# Substitutions in a nanobody against a Rhodobacterales phosphotransferase

Target, a phosphotransferase from Rhodobacterales: MTSPPDLSGFGTATILHLLTGGFRNEVWKVEIDGKLYVAKSTRRSEAQVNWMTGLMSLAARAGFRTPQLHRSANGTYISGGFTLESYLSGHLCAEGNMPDISRALTAFHQASRALPQRPGFASCADLLTKDVGGDVDMRALPDDLRQKIRRAFAAIADQPVVPVHGDLGEINVLIADGLPPALIDWDESRVDCAFFDLQRLPGVTLSAAEEKASLAFEIATCWQSEAEYSQNLARKLT

Starting nanobody, numbered sequentially along the chain: QVQLVESGGGLVQAEGSLRLSCLVSGDVSNIKAMGWYRQAPGKQREFVARIHYWLDPKYADSVRGRFTISKDNSKKTLYLQMGSLQPEDTAVYYCRLWARGTYWGQGTQVTVSS

Predicted starting complex, target first:
Amino acid sequence: MTSPPDLSGFGTATILHLLTGGFRNEVWKVEIDGKLYVAKSTRRSEAQVNWMTGLMSLAARAGFRTPQLHRSANGTYISGGFTLESYLSGHLCAEGNMPDISRALTAFHQASRALPQRPGFASCADLLTKDVGGDVDMRALPDDLRQKIRRAFAAIADQPVVPVHGDLGEINVLIADGLPPALIDWDESRVDCAFFDLQRLPGVTLSAAEEKASLAFEIATCWQSEAEYSQNLARKLT
Amino acid sequence: QVQLVESGGGLVQAEGSLRLSCLVSGDVSNIKAMGWYRQAPGKQREFVARIHYWLDPKYADSVRGRFTISKDNSKKTLYLQMGSLQPEDTAVYYCRLWARGTYWGQGTQVTVSS
Repeated sequence: MTSPPDLSGFGTATILHLLTGGFRNEVWKVEIDGKLYVAKSTRRSEAQVNWMTGLMSLAARAGFRTPQLHRSANGTYISGGFTLESYLSGHLCAEGNMPDISRALTAFHQASRALPQRPGFASCADLLTKDVGGDVDMRALPDDLRQKIRRAFAAIADQPVVPVHGDLGEINVLIADGLPPALIDWDESRVDCAFFDLQRLPGVTLSAAEEKASLAFEIATCWQSEAEYSQNLARKLT
Repeated sequence: QVQLVESGGGLVQAEGSLRLSCLVSGDVSNIKAMGWYRQAPGKQREFVARIHYWLDPKYADSVRGRFTISKDNSKKTLYLQMGSLQPEDTAVYYCRLWARGTYWGQGTQVTVSS
């Protein structure tokens, strides 16, 4: 039984419905003063959310639609364990018909390149020596797998890094007639190699080292949250 | 082990109703969407309905107004309430889950007799 979210810090909210919920997250559609919002449970810090909000603003300037995070009455982005984001209209593209957003992504990566690393997050290169970053805990991995993963990160560690969306795919891109594409679910954003935002785009070919590093990162970031998925992926890492 | 187990299929007369269930077992903590697909004999698998973490539920045009998708997080179950069933709704119905990985169930047969 999921308790209603405490959104009192954002105003008097009418809960419209639970959009989705995993065992660690809740997403609610809500209305405040006649406007639609998305309330999302979070375990991120204020600093991590503030960094994400800044990155989303840069993506908006680069030509994407992005949700706008709203501050609570106390000036925080997080209240009652939730963030509040503006609702963006649109629909998912047909499966396999991802719009060509490569030019806007390149502009976004360039415009945001000066942003420092997200507090508490780590790039593949950082994880050569650091044990924790974002949802990655290298200490939770079996020793042999950890070593394979770090070798894969080492192979791309000299590549330039930029702020990335970090979870870019068809399920997080909304399209609407006459409007720019919307990018939603920025929770995994961080500074890392640009190929993390390019790898699922049509016509993109990664190098062998980039493919291995992408696979390695997917294993590491999902090890605790999707054990069977990440274990199946681990069998592919050579 | 993550498994999607569909149930509630069966034989029903035209204009009848069925409720399909999809039980999610195993640990999946960041679900972005869940949905139903169906595959009639000799046809490709087609979209039926989806619940998404951001968007209102979406339905294929052929089922809009007759089917309702819903989710009960406490029971870890996705539902498809199917009303006004027609013979062309006959198919194997599959549950799908999007997280970082993508998962499919093994399907449940729905047969609508005229």

All structures and binding outcomes described here were computed, and none was measured.

## N30Y+W54Y+K58E

In the binder's CDR2 loop, W54 lay against target residues including V38, Y87 and I184 and hydrogen-bonded to the L88 backbone. Binder N30 only grazed the target, and K58 had no stable partner.

The mutant was predicted to be advantageous and became the incumbent, the best design so far. Y54 kept the bond to target L88 and added one to the S86 backbone, while Y30 and E58 made marginal contact. The added bond may have helped, although no substitution was tested alone.

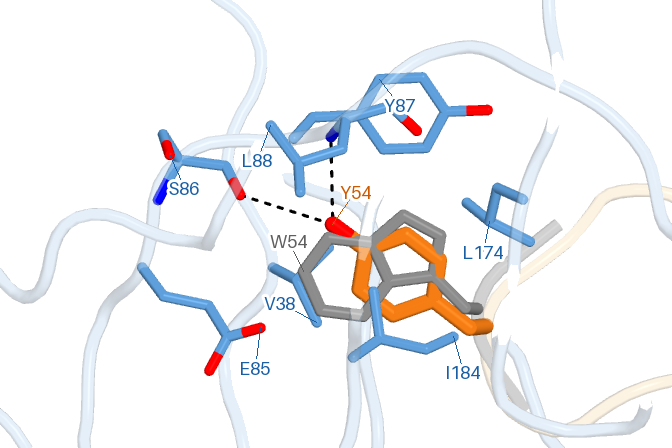
W54Y, with the old side chain in gray, the new one in orange, and target residues including V38, S86 and L88 in blue. The close-ups each come from a single predicted structure, whose polar contacts are dashed; the text goes by what most predictions agree on, which may be fewer bonds.

## K32W+H52N+L55W

Binder K32, in CDR1, formed salt bridges with target D167 and D185. In CDR2, H52 bonded to the backbone of target I171, and L55 rested on target L92 and L174.

The modelled interaction got far weaker, and the incumbent stayed. The mutant could not be placed reliably on the target, so its contacts were unknown. Lost charge pairing and two bulky tryptophans were plausible causes.

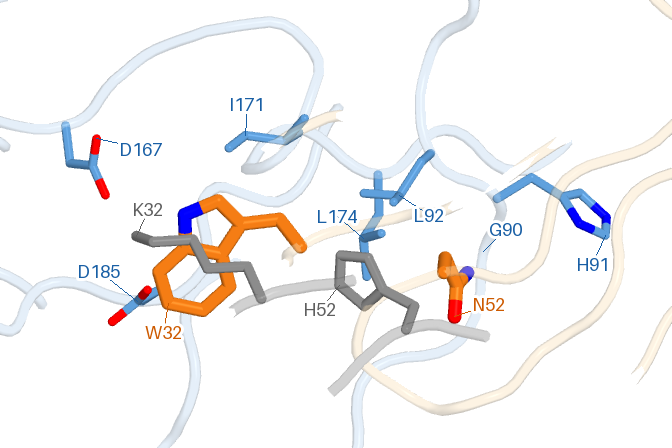
K32W+H52N near target D167, I171 and D185.

## D27G+Y54L+L55R

Binder D27 brushed target S225. Y54 sat against target V38, L88, L174 and I184, and neighboring L55 against target L92 and L174.

This combination was expected to enhance affinity and was carried forward. L54 contacted target V27, K40 and D185, while G27 stayed peripheral. R55 lay along target Y87 and L174 and hydrogen-bonded to the L88 and G90 backbones. Arginine probably suited this site because its long stem can pack while its tip donates hydrogen bonds to backbone carbonyls.

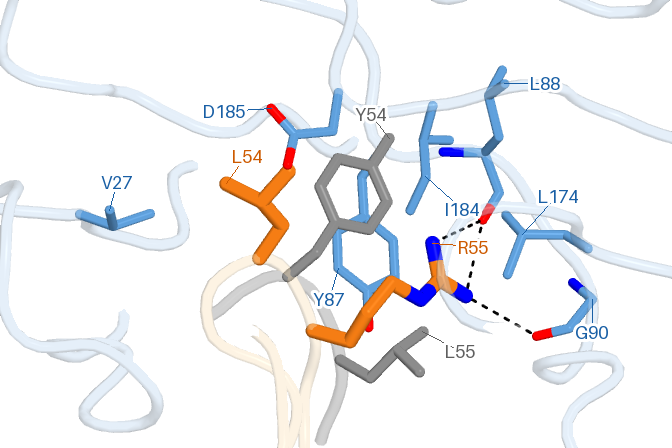
Y54L+L55R among target V27, Y87, L88, G90 and D185.

## G26K+H52Y+R96I

Binder G26 skimmed the target, and H52 hydrogen-bonded to target N172 and the I171 backbone. In CDR3, R96 paired with target E170.

The substitutions were predicted to be damaging and were dropped. Y52 still bonded to target N172 but lost I171, I96 found no lasting partner, and K26 hardly engaged. Giving up a salt bridge and a backbone bond likely outweighed Y52's new packing on target I184.

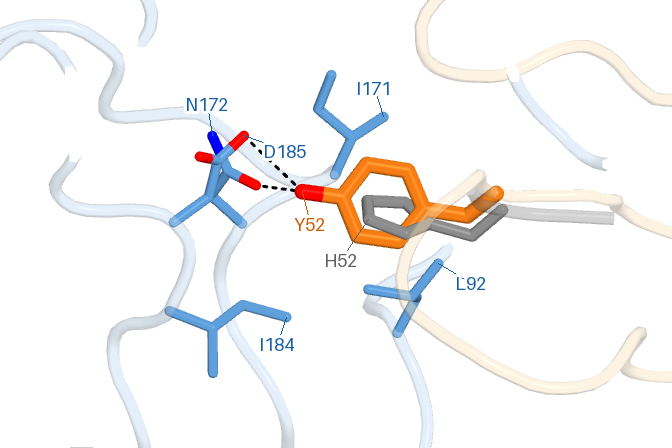
H52Y beside target L92, I171, N172 and I184.

## R50F

Binder R50, in CDR2, leaned on target L92.

With phenylalanine there, the modelled interaction got stronger, and this mutant became the incumbent. F50 covered both L92 and A94 of the target, and binder Y37 gained a hydrogen bond to the A94 backbone. An aromatic ring presumably matched this nonpolar patch better than a charged group, which is costly to withdraw from water.

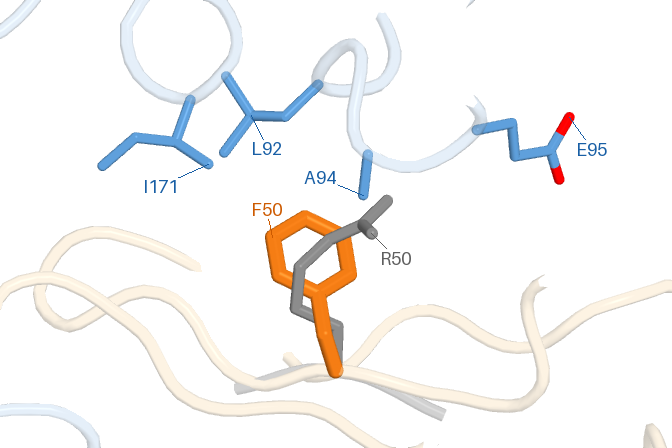
R50F with target L92, A94, E95 and I171.

## S29Y+Y53F+W98F

Binder S29 made a backbone hydrogen bond to target E226. Y53 bonded to target K40 and D185, and W98 bonded to target E170 while resting on I171.

The mutant was predicted to be tolerated, without displacing the incumbent. Y29 kept the backbone bond. Both phenylalanines lost their predecessors' side-chain hydrogen bonds but still packed, and F53 gained a backbone bond to target T20. Retaining the rings may have been enough.

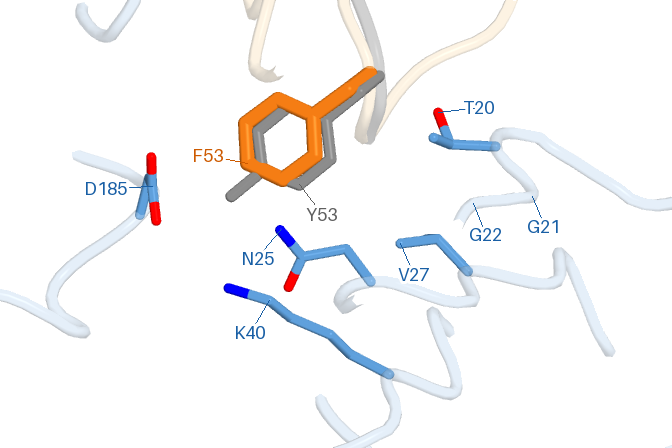
Y53F amid target T20, V27, K40 and D185.

## S29R+Y30R+R55I

Binder S29 and Y30 both made backbone bonds to target E226, and Y30 also lay against target R24. R55 held the target backbone at L88 and G90.

These changes were expected to reduce affinity sharply and were discarded. Both CDR1 backbone bonds disappeared, although R30 formed salt bridges with target E188 and E218. I55 preserved the packing, but its side chain could not hydrogen-bond. Either loop might have caused the decline, and new salt bridges did not rescue it.

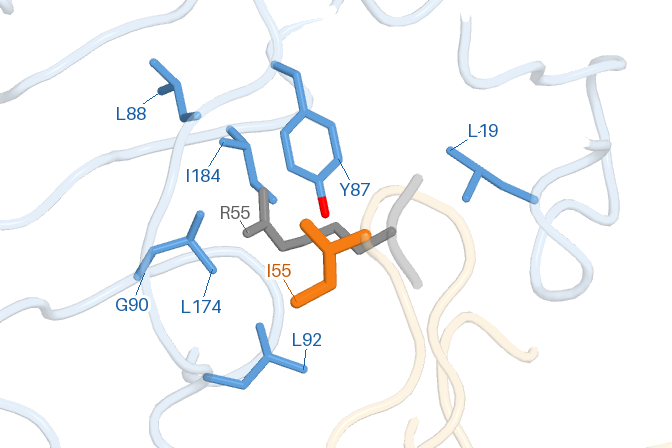
R55I next to target Y87, L88, G90 and L174.

## G26Y

Binder G26 sat at the rim of the interface, scarcely reaching target E228, Y229 and N232.

The modelled interaction was essentially unchanged, so the incumbent remained. Y26 made no persistent contact, which suggested that the added ring had nothing to grip.

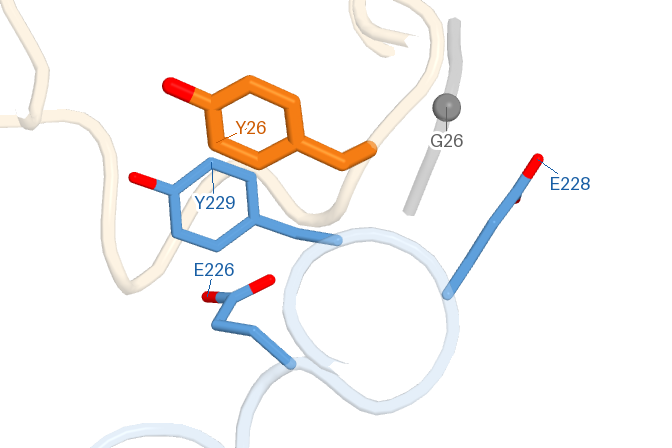
G26Y with target E226, E228 and Y229.

## S29H

Binder S29 touched target E226 and bonded to it through its own backbone.

Histidine was predicted to be tolerated but was not adopted. H29 kept both contacts, as tyrosine had. A main-chain bond can probably accommodate various side chains provided the loop stays in place, which may not have held in the mutant containing R29.

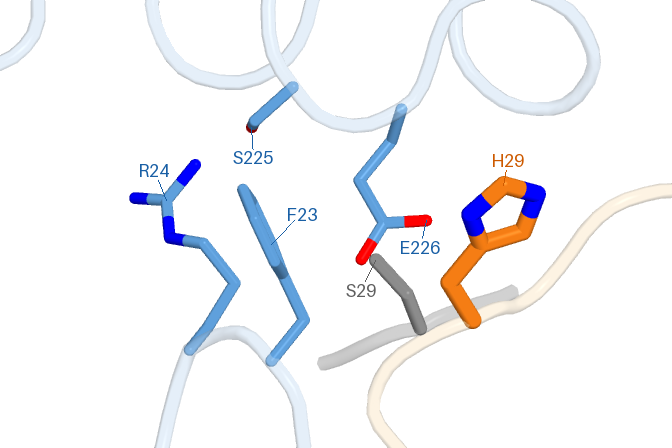
S29H near target F23, R24, S225 and E226.

## Y53W

Binder Y53 nestled against target G21, G22 and V27, with hydrogen bonds to K40 and D185.

Expected affinity stayed about the same, and tyrosine was retained. W53 lost the bond to target K40, kept the one to D185 and added a backbone bond to T20. Together with Y53F, this suggested a site that accepted different aromatic rings.

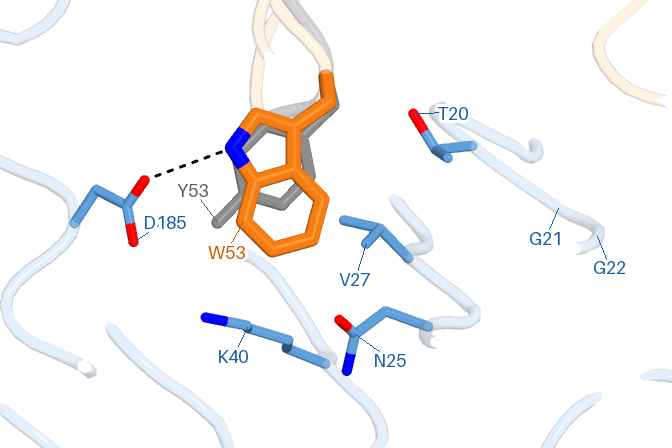
Y53W among target T20, N25, V27, K40 and D185.

## R100H

In CDR3, binder R100 formed salt bridges with target E188 and E226 and lay across the helical residues E218, T221, C222 and Y229.

The substitution was predicted to be neutral, leaving the incumbent in place. H100 gave up both salt bridges but hydrogen-bonded to target E226, and it kept most of the packing and a backbone bond to target R200. Those contacts apparently mattered more than the charge.

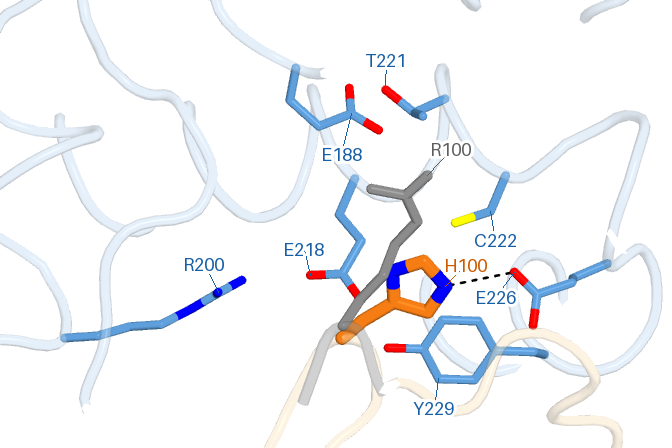
R100H with target E188, R200, E218, E226 and Y229.

## R55Q

Binder R55 stretched over target Y87, L92 and L174 and bonded to the L88 and G90 backbones.

Glutamine made the modelled interaction much weaker and was rejected. Q55 hydrogen-bonded to target Y87 but lost both backbone bonds and the L92 contact. Binder K32 also lost its salt bridge to target D185. This single substitution exposed the importance of position 55, where a shorter, neutral donor seemed unable to replace arginine.

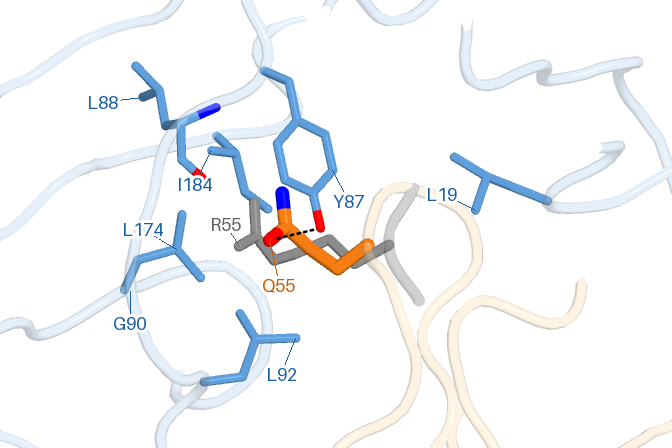
R55Q beside target Y87, L88, G90 and L92.

## Y30R+F50R+L54Y

Binder Y30 contacted target R24 and E226, F50 covered target L92 and A94, and L54 touched target V27 and D185.

The mutant was predicted to be severely damaging, and the incumbent stood. R30 paired with target E188 and E226 but approached the like-charged R24. R50 made only glancing contact, and binder Y37 and F47 lost their hold on target A94. Y54 packed near target V38 and bonded to E85. Undoing the favorable R50F probably contributed, although its share could not be separated.

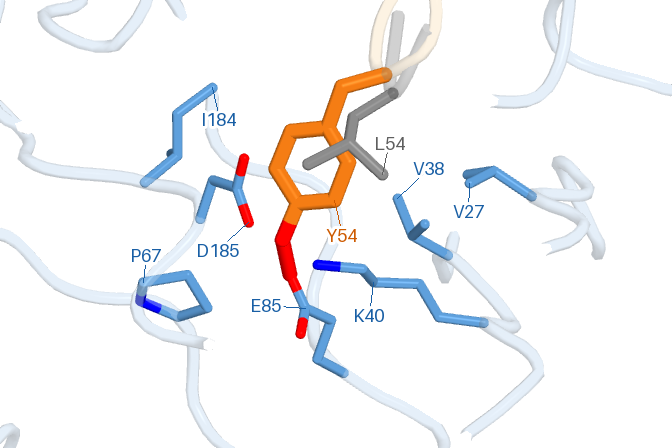
L54Y amid target V27, V38, K40, E85 and I184.

## W98K

Binder W98 hydrogen-bonded to target E170 and rested on I171.

Lysine was expected to reduce affinity and was not kept. K98 still touched target I171 but lost the E170 bond and sat near the positive R200, while some CDR1 contacts also lapsed. Because phenylalanine had been tolerated in combination without that bond, repulsion or loss of the ring was the likelier cause.

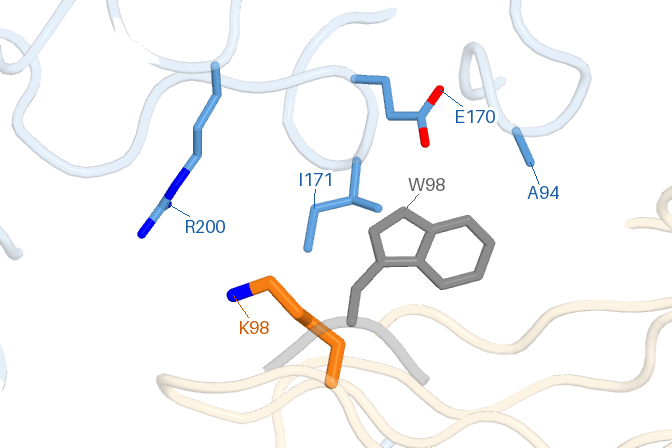
W98K near target E170, I171 and R200.

## I31R+I51V+D56S

Binder I31 and I51 only brushed target G21. D56 formed a salt bridge with target K29, a hydrogen bond to H17 and a backbone bond to Y87.

The modelled interaction held roughly steady, and the incumbent was kept. R31 reached target F23, and V51 had no regular partner. S56 hydrogen-bonded to target K29 and retained the Y87 bond, perhaps offsetting the lost charge pair.

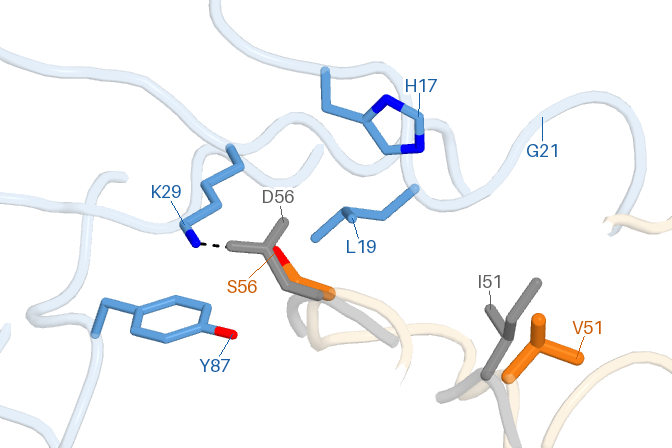
I51V+D56S with target H17, G21, K29 and Y87.

## D27G+N30Y+R50F+W54L+L55R+K58E

The best design was the incumbent established by R50F, and its modelled interaction was far stronger than that of the starting nanobody.

Final sequence: QVQLVESGGGLVQAEGSLRLSCLVSGGVSYIKAMGWYRQAPGKQREFVAFIHYLRDPEYADSVRGRFTISKDNSKKTLYLQMGSLQPEDTAVYYCRLWARGTYWGQGTQVTVSS

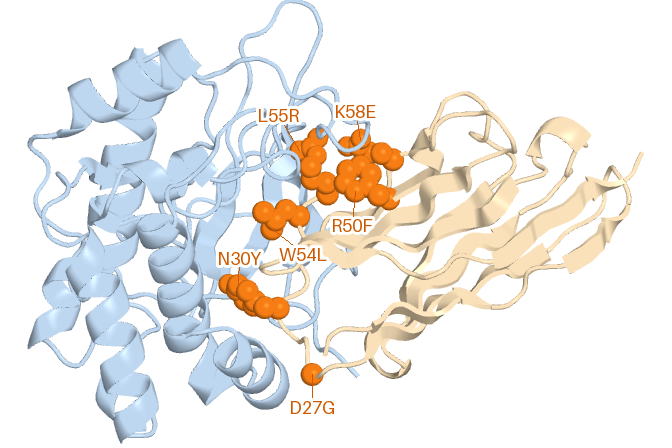
The final complex, with the target in pale blue, the binder in pale orange and the side chains that differ from the start as orange spheres.

## What the predictions favored

The clearest preferences were for arginine at binder position 55, reaching the target backbone at L88 and G90, phenylalanine at 50, covering target L92 and A94, and an aromatic ring at 98, against target I171. Binder K32 and R96, which paired with target acids, also appeared worth keeping, as did Y30 and H52, although these were replaced only in combinations.

There was more freedom elsewhere in the binder. Position 53 accepted each aromatic tried, 100 accepted histidine, 56 accepted serine in combination, and 26 and 29 took larger side chains without benefit.

The predictions disfavored shorter, uncharged residues at 55 and positive charge at 50 or 98, and possibly at 30. Overall, they favored hydrogen bonds to the target's backbone and well-matched packing more consistently than additional salt bridges.